Student: The target is a putative transcriptional regulator from Pseudomonadota, or possibly one domain of it, with this sequence: MENLEAECRGLADVIARIGDKWTVMVCGHLSEGTHRFNALKHRIPGISHRMLTITLRGLERDGLVARKAYATVPPKVEYCLTPLGRSLTEPLAALASWARENRQALEQSRAAFDRRTARD

The binder is a nanobody that starts as: QVQLQESGGGLVQAGGSLRLSCTTSGFTKSIGFMSWFRQAPGEEREFVGRINLLLGLTRYADSVKGRFTISRDNAKNTFYLQMNSLKTEDTAVYYCAARLLTRRDDYWGQGTQVTVSS

The two are predicted to dock like this:
């Protein structure tokens, strides 16, 4: 009982970290190829410099993204998915596919709920 | 067995339109990217456009932006390249290529000829 509950909490923590909007966007773009910071920022509408920094650091901490610094003049820094990070792309794609197929139904249900509860 | 088959190529006058199809079969894992390339005689293969299926985003070569559009029909396992305002410079063999999210290798179709006459 306690081992199952602790296991569920550990799994939930992982899911919460990888299900973040910015994490999905970063991993999605890196699945196509290696990017420098500014290139990645330009590909993700609405992300701030600070938020991208935080997201990339978290992904690196989890071993999902590798930061590669080259000792060139000027210095070059690139980001790519690790093998673990690349293995995450299929689960994310399945979730994204479900969301795309059901978005209209979800939005319709939310609107109906809001209409029913607006009189309260 | 994995297969990609292009169709819809042919002869068209400049200013006209064509829609190419890429039908996929035999894939047991999710396709992550569907790309279109073209190759004119004596030239290197040129990137035309790609859809990132994880994010649902498309990207196009500058030479075709605003004229070409990639779309998908999941029910038919088919991807489309809509080509509008065609120019003689668009004459080429067009190829579709699929890449799985977890692999680096592309699977290629056989190509379909598009010829744009003046």
């Amino acid at each position: 009982m306690e081992n199952l509950e602790a296991e569920c909490r550990g799994l939930a923590d992982v899911i919460a970290r990888i299900g973040d909007k910015w994490t999905v966007m970063v991993c999605g773009h890196l699945s196509e190829g290696t990017h420098r910071f500014n290139a990645l920022k330009h590909r993700i509408p609405g992300i701030s410099h600070r938020m991208l920094t935080i997201t990339l650091r978290g992904l690196e901490r989890d071993g999902l993204v590798a930061r590669k610094a080259y000792a060139t003049v000027p210095p070059k820094v690139e980001y790519c998915l690790t093998p673990l990070g690349r293995s995450l792309t299929e689960p994310l794609a399945a979730l994204a596919s479900w969301a795309r197929e059901n978005r209209q139904a979800l939005e319709q249900s939310r609107a109906a709920f809001d209409r029913r509860t607006a009189r309260d | 067995q994995v297969q990609l088959q292009e169709s819809g190529g042919g002869l068209v006058q400049a200013g006209g339109s064509l829609r190419l199809s890429c039908t996929t079969s035999g894939f047991t894992k999710s396709i992550g990217f569907m790309s279109w390339f073209r190759q004119a005689p004596g030239e290197e293969r040129e990137f035309v456009g790609r859809i990132n299926l994880l994010l649902g985003l498309t990207r196009y070569a500058d030479s075709v932006k605003g004229r070409f559009t990639i779309s998908r029909d999941n029910a038919k396992n088919t991807f489309y390249l809509q080509m509008n305002s065609l120019k003689t410079e668009d004459t080429a063999v067009y190829y579709c290529a699929a890449r799985l999210l977890t692999r680096r290798d592309d699977y290629w179709g056989q190509g379909t000829q598009v010829t744009v006459s003046s």

Where does it sit?

Tutor: On a largely helical site. The binder's CDR2 loop meets the target around Gly28 and Glu32, while CDR3 lies against target Thr89 and Glu90. Numbering is sequential along each chain, with no antibody scheme. All structures and outcomes here are predictions, with no measured affinities behind them.

Student: What happens in the first round, with binder leucine 55 to phenylalanine in CDR2?

Tutor: The design is less likely to bind, by the model. Leu55 rests against target Met25, Gly28 and His29, whereas the phenylalanine version cannot be placed reliably. The larger ring may crowd this helix. The starting design remains the current lead.

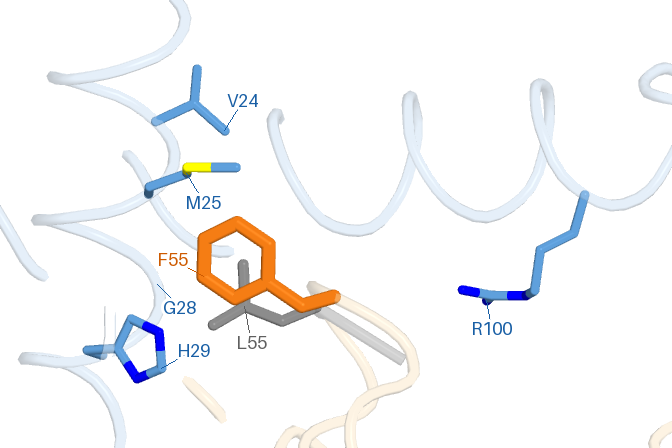
Leucine 55 to phenylalanine, with the old side chain gray, the new one orange and target residues, including Met25 and His29, blue. Here and below, any dashes link polar atoms that lie close in one sampled model; the text goes by what most predictions agree on, which may be fewer bonds.

Student: And leucine 53 to aspartate, in the same loop?

Tutor: That is predicted to impair binding. Leu53 hydrogen-bonds to target Arg100 through its backbone, and the variant has no dependable pose. A negative charge near an arginine sounds attractive, but a backbone contact does not promise that the side chains can pair.

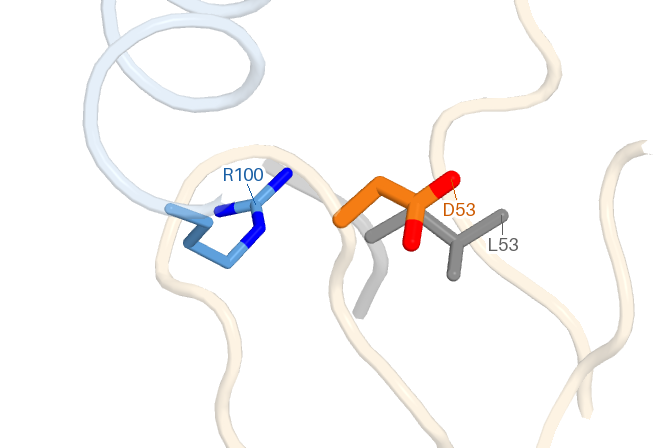
Leucine 53 to aspartate, with target Arg100.

Student: What about leucine 101 to glutamine, in CDR3?

Tutor: The modelled interface holds about level. Glutamine keeps leucine's contacts with target Thr89 and Glu90, reaches Ala93 and adds a backbone hydrogen bond to Thr89. Meanwhile, target Glu32 gains a hydrogen bond from binder Asn52 but loses its salt bridge with binder Arg50. The change is not kept.

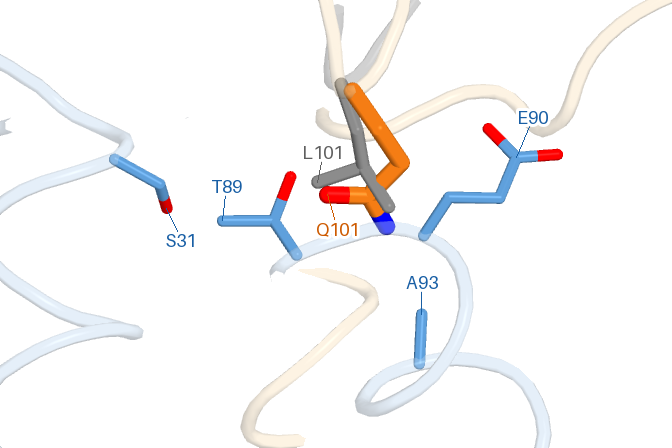
Leucine 101 to glutamine, with target Thr89, Glu90 and Ala93.

Student: And leucine 101 to serine?

Tutor: The modelled interface deteriorates. Leucine's packing against target Thr89 and Glu90 gives way to an uncertain placement. Serine is polar like glutamine, so its shortness is the likelier problem.

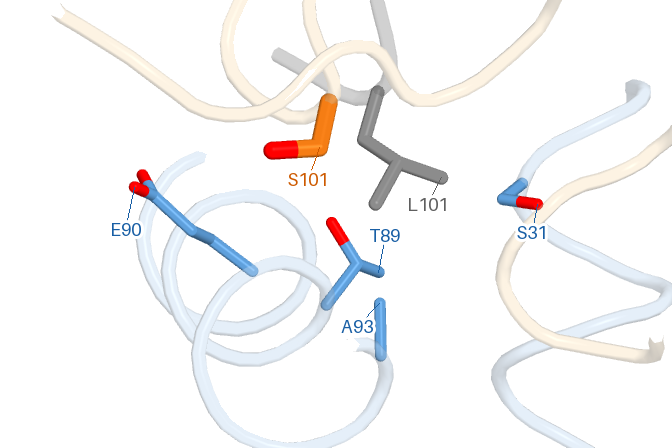
Leucine 101 to serine, with target Thr89 and Glu90.

Student: Back in CDR2, how does leucine 54 to glutamine fare?

Tutor: It is predicted to impair binding. Leu54 spans two target helices, touching Gly28 on one and Thr89 and Ala93 on the other, while its backbone bonds to target Arg100. Glutamine yields no reliable pose, perhaps because its amide is costly to bury there.

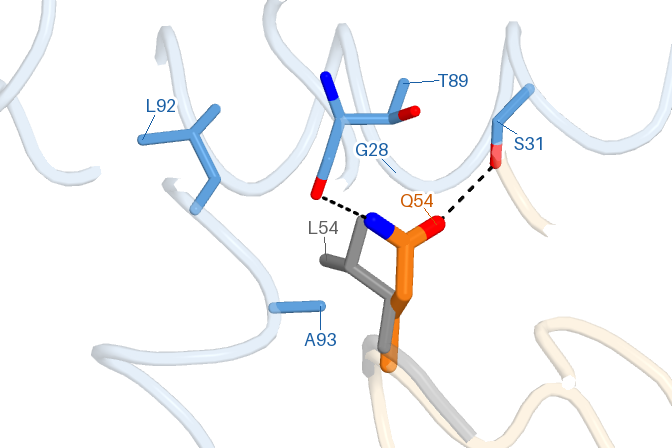
Leucine 54 to glutamine, with target Gly28, Thr89 and Ala93.

Student: What of leucine 54 to isoleucine?

Tutor: By the model, this design is less likely to bind. No trustworthy arrangement replaces leucine's fit between target Gly28 and Ala93. Isoleucine is just as large and oily but branches nearer the backbone, which suggests that shape matters here.

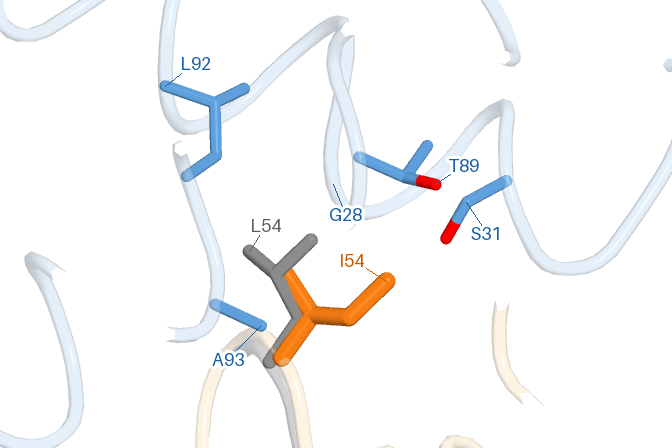
Leucine 54 to isoleucine, with target Gly28, Thr89 and Ala93.

Student: And leucine 54 to serine?

Tutor: The modelled interface deteriorates sharply, and the binder's position becomes uncertain. Serine presumably leaves empty much of the space that leucine fills between the target helices. Leu54 stays.

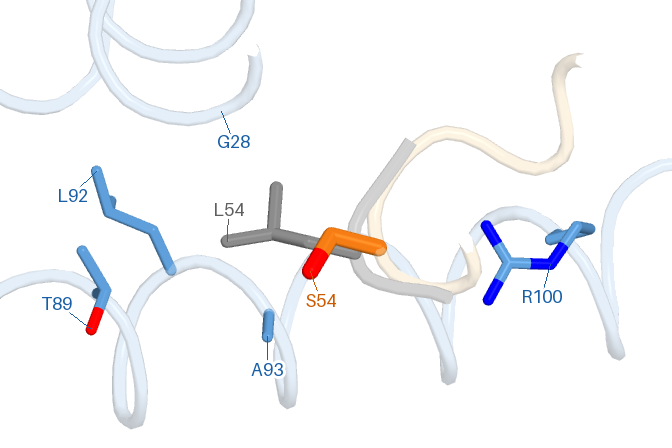
Leucine 54 to serine, with target Gly28, Thr89 and Ala93.

Student: In CDR1, what does lysine 29 to arginine do?

Tutor: Predicted binding is essentially unchanged. Either side chain only grazes target Glu90, so trading one positive residue for another at the rim seems to matter little. The current lead keeps lysine.

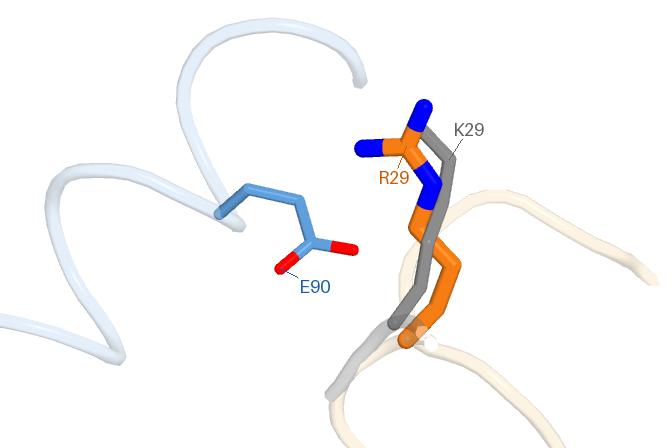
Lysine 29 to arginine, with target Glu90.

Student: How about leucine 55 to histidine?

Tutor: The design is about as likely to bind, by the model. Histidine preserves the packing with target Met25, Gly28 and His29 and adds a hydrogen bond to His29. Binder Asn52 gains a bond to target Glu32, while binder Phe33 loses touch with target Ser31. A ring smaller and more polar than phenylalanine's apparently fits, but it is not carried forward.

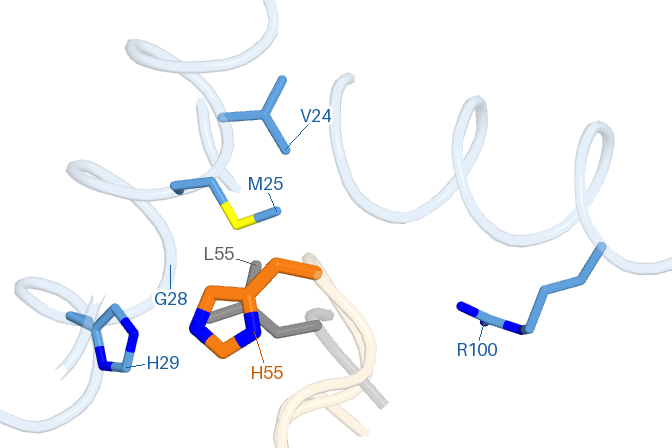
Leucine 55 to histidine, with target Met25, Gly28 and His29.

Student: What comes of leucine 101 to isoleucine?

Tutor: It is predicted to impair binding. Leucine lies on target Thr89 and Glu90, but the isoleucine design finds no convincing position. Since glutamine is tolerated, branching next to the backbone may be the difficulty.

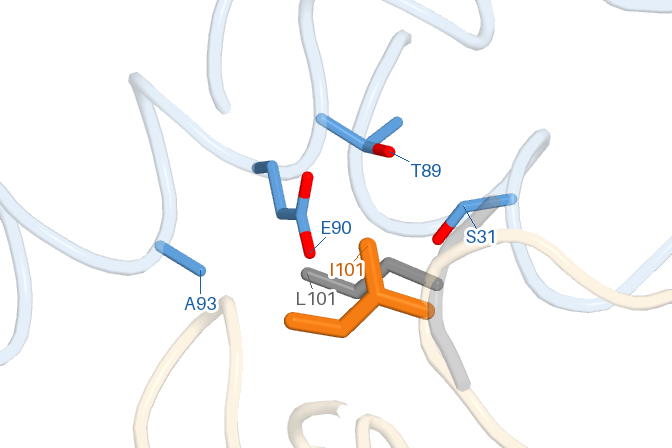
Leucine 101 to isoleucine, with target Thr89 and Glu90.

Student: And leucine 101 to tyrosine?

Tutor: The modelled interface is about as good as before. Tyrosine retains the contacts with target Thr89 and Glu90 and adds Ala93, and binder Lys29 and Ser30 engage target Glu90. Binder Arg50 loses its salt bridge to target Glu32, while binder Arg59 is no longer near the like charge of target Arg43. Gains and losses may cancel, and leucine stays.

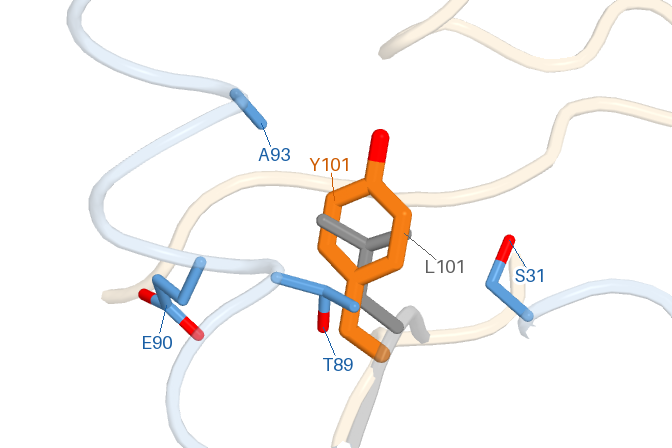
Leucine 101 to tyrosine, with target Thr89, Glu90 and Ala93.

Student: What does the round with asparagine 52 to tyrosine, in CDR2, show?

Tutor: The design is far less likely to bind, by the model. Asn52 hydrogen-bonds to the backbone of target Gly28, and with tyrosine there is no credible pose. A bulky ring probably cannot sit where a small amide approaches the helix so closely.

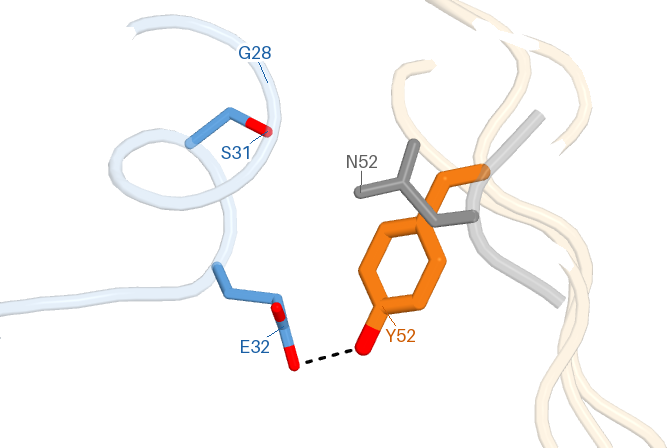
Asparagine 52 to tyrosine, with target Gly28 and Glu32.

Student: And arginine 59 to proline, also in CDR2?

Tutor: That is predicted to impair binding severely. Arg59 forms a salt bridge with target Glu32, despite lying near target Arg43, and the proline design cannot be positioned with confidence. Proline removes the charge and may distort the backbone as well; this round cannot separate the two effects.

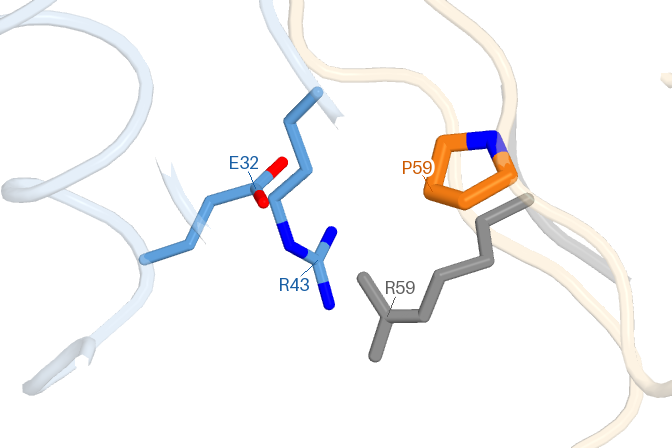
Arginine 59 to proline, with target Glu32 and Arg43.

Student: What about arginine 103 to glutamate, in CDR3?

Tutor: The modelled interface improves, and this becomes the current lead. Neither residue holds a consistent contact with the target in this comparison, so direct contacts do not explain the gain. An effect on loop shape or overall charge is possible.

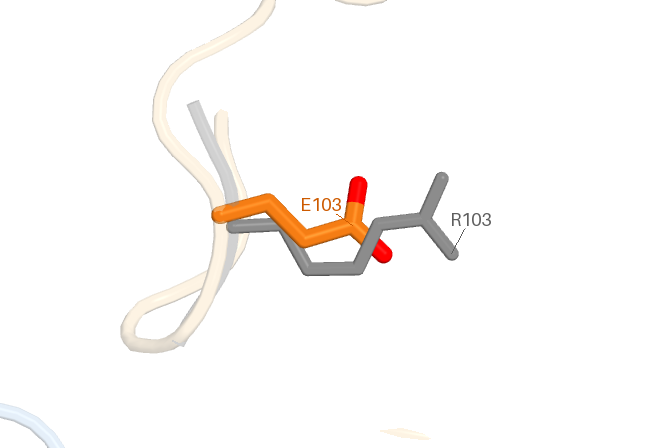
Arginine 103 to glutamate, with no target residue near enough to draw.

Student: With Glu103 in place, how does arginine 99 to threonine fare?

Tutor: It makes the design less likely to bind, by the model. In the current lead, this CDR3 arginine hydrogen-bonds to the backbone of target Glu32; threonine, probably too short, makes no lasting contact. Binder Asn52 gains a bond to that glutamate, but binder Arg50 stops packing against it, and binder Thr102 leaves target Glu90. Arg99 stays.

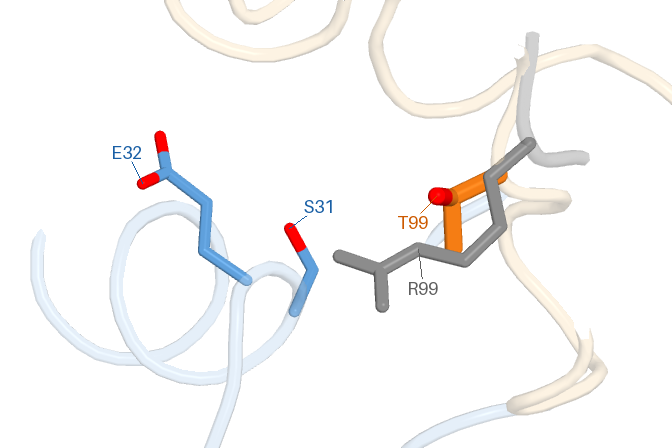
Arginine 99 to threonine, with target Ser31 and Glu32.

Student: And phenylalanine 33 to leucine, in CDR1?

Tutor: This is predicted to improve binding greatly, and it joins Glu103 in the current lead. Phenylalanine touches target Ser31 and Glu32, leucine only Glu32. However, binder Asn52 now hydrogen-bonds to target Glu32, and binder Arg99 to the backbone of target Ser31. The smaller side chain may let its neighbors settle closer. That seems to outweigh Arg99 nearing the positive target Arg86, and binder Ser30 losing a hydrogen bond to target Glu90.

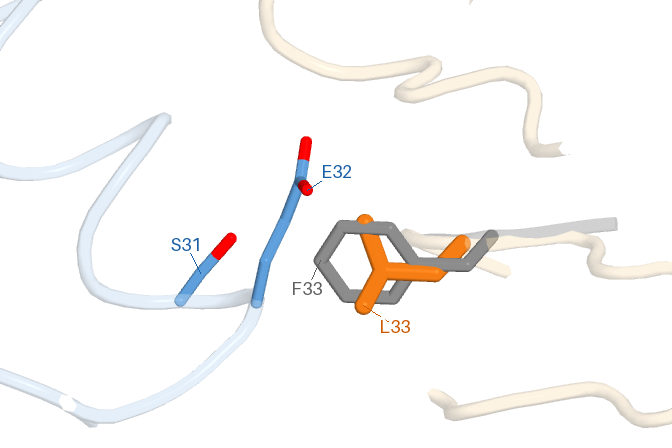
Phenylalanine 33 to leucine, with target Ser31 and Glu32.

Student: From there, what does leucine 55 to serine do?

Tutor: The modelled interface deteriorates badly. Leu55 now covers target Val24, Met25, Gly28 and His29, and serine leaves the binder without a reliable pose. Given histidine's earlier result, lost bulk is a likelier cause than polarity alone.

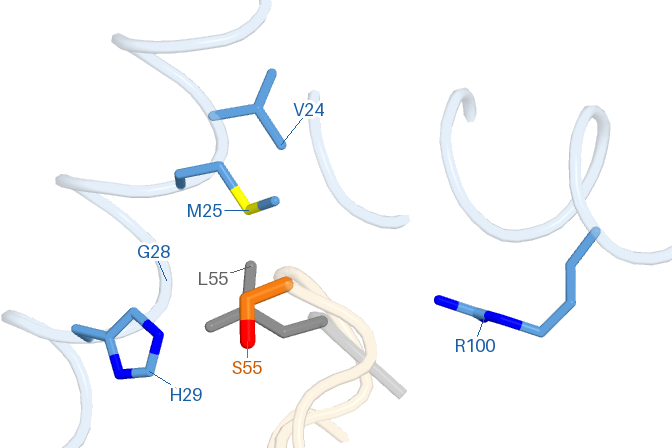
Leucine 55 to serine, with target Val24, Met25, Gly28 and His29.

Student: And leucine 101 to serine, this time on the current lead?

Tutor: By the model, the design is much less likely to bind. Leucine packs against target Thr89, Glu90 and Ala93; serine packs only against Glu90, with a backbone hydrogen bond to Thr89. Binder Thr102 also loses its hold on target Ser87 and Thr89. New contacts from binder Ser30 to target Glu90 and from binder Leu54 to target Leu92 apparently cannot compensate.

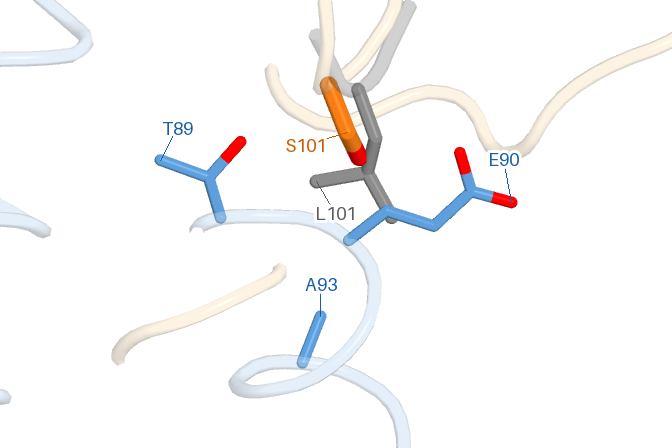
Leucine 101 to serine, with target Thr89, Glu90 and Ala93.

Student: What about arginine 99 to glutamate?

Tutor: It is predicted to impair binding greatly. Arginine bonds to the backbones of target Ser31 and Glu32, whereas glutamate merely brushes Ser31. Binder Ser30 gains contacts and binder Leu101 bonds to target Arg86, but binder Arg50, Leu101 and Thr102 each lose some packing. Although a negative charge might suit target Arg86, glutamate cannot donate arginine's hydrogen bonds, which likely matter more.

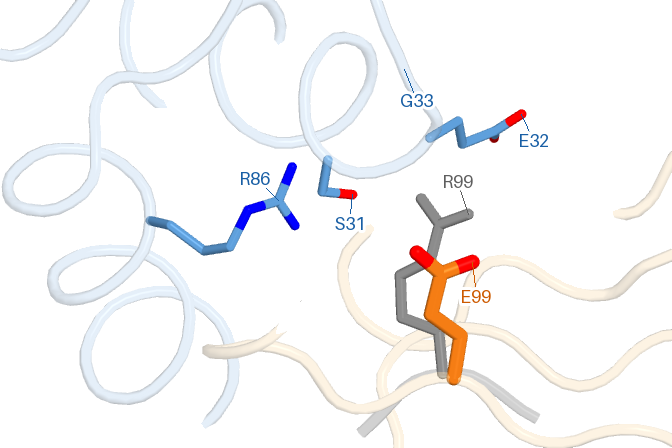
Arginine 99 to glutamate, with target Ser31, Glu32 and Arg86.

Student: Which design comes out best overall?

Tutor: The one carrying arginine 103 to glutamate and phenylalanine 33 to leucine. By the model, it is far more likely to bind than the start, though confidence in its interface is moderate. Its sequence is: QVQLQESGGGLVQAGGSLRLSCTTSGFTKSIGLMSWFRQAPGEEREFVGRINLLLGLTRYADSVKGRFTISRDNAKNTFYLQMNSLKTEDTAVYYCAARLLTERDDYWGQGTQVTVSS

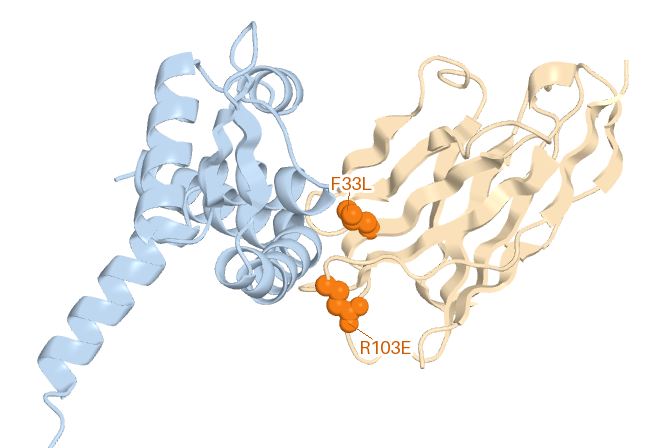
The final complex, with the target pale blue, the binder pale orange and the changed side chains, Leu33 and Glu103, as orange spheres.

Student: So what does this target want from a binder?

Tutor: The predictions favor well-fitted packing beside a polar network. Binder Leu54 bridges target Gly28, Thr89 and Ala93, and no tested replacement matches it. Binder position 55 suits leucine or histidine, while 101 accepts leucine, glutamine or tyrosine, all fairly long and unbranched near the backbone.

Around target Glu32, they favor salt bridges from binder Arg50 and Arg59, hydrogen bonds from binder Asn52 and Arg99, and leucine over phenylalanine at binder position 33. They also prefer glutamate to arginine at binder position 103, which makes a backbone hydrogen bond to target Arg86 in the final model.

On the binder, they disfavor serine at 54, 55 or 101, isoleucine at 54 or 101, glutamine at 54, aspartate at 53, tyrosine at 52, phenylalanine at 55, proline at 59, and threonine or glutamate at 99.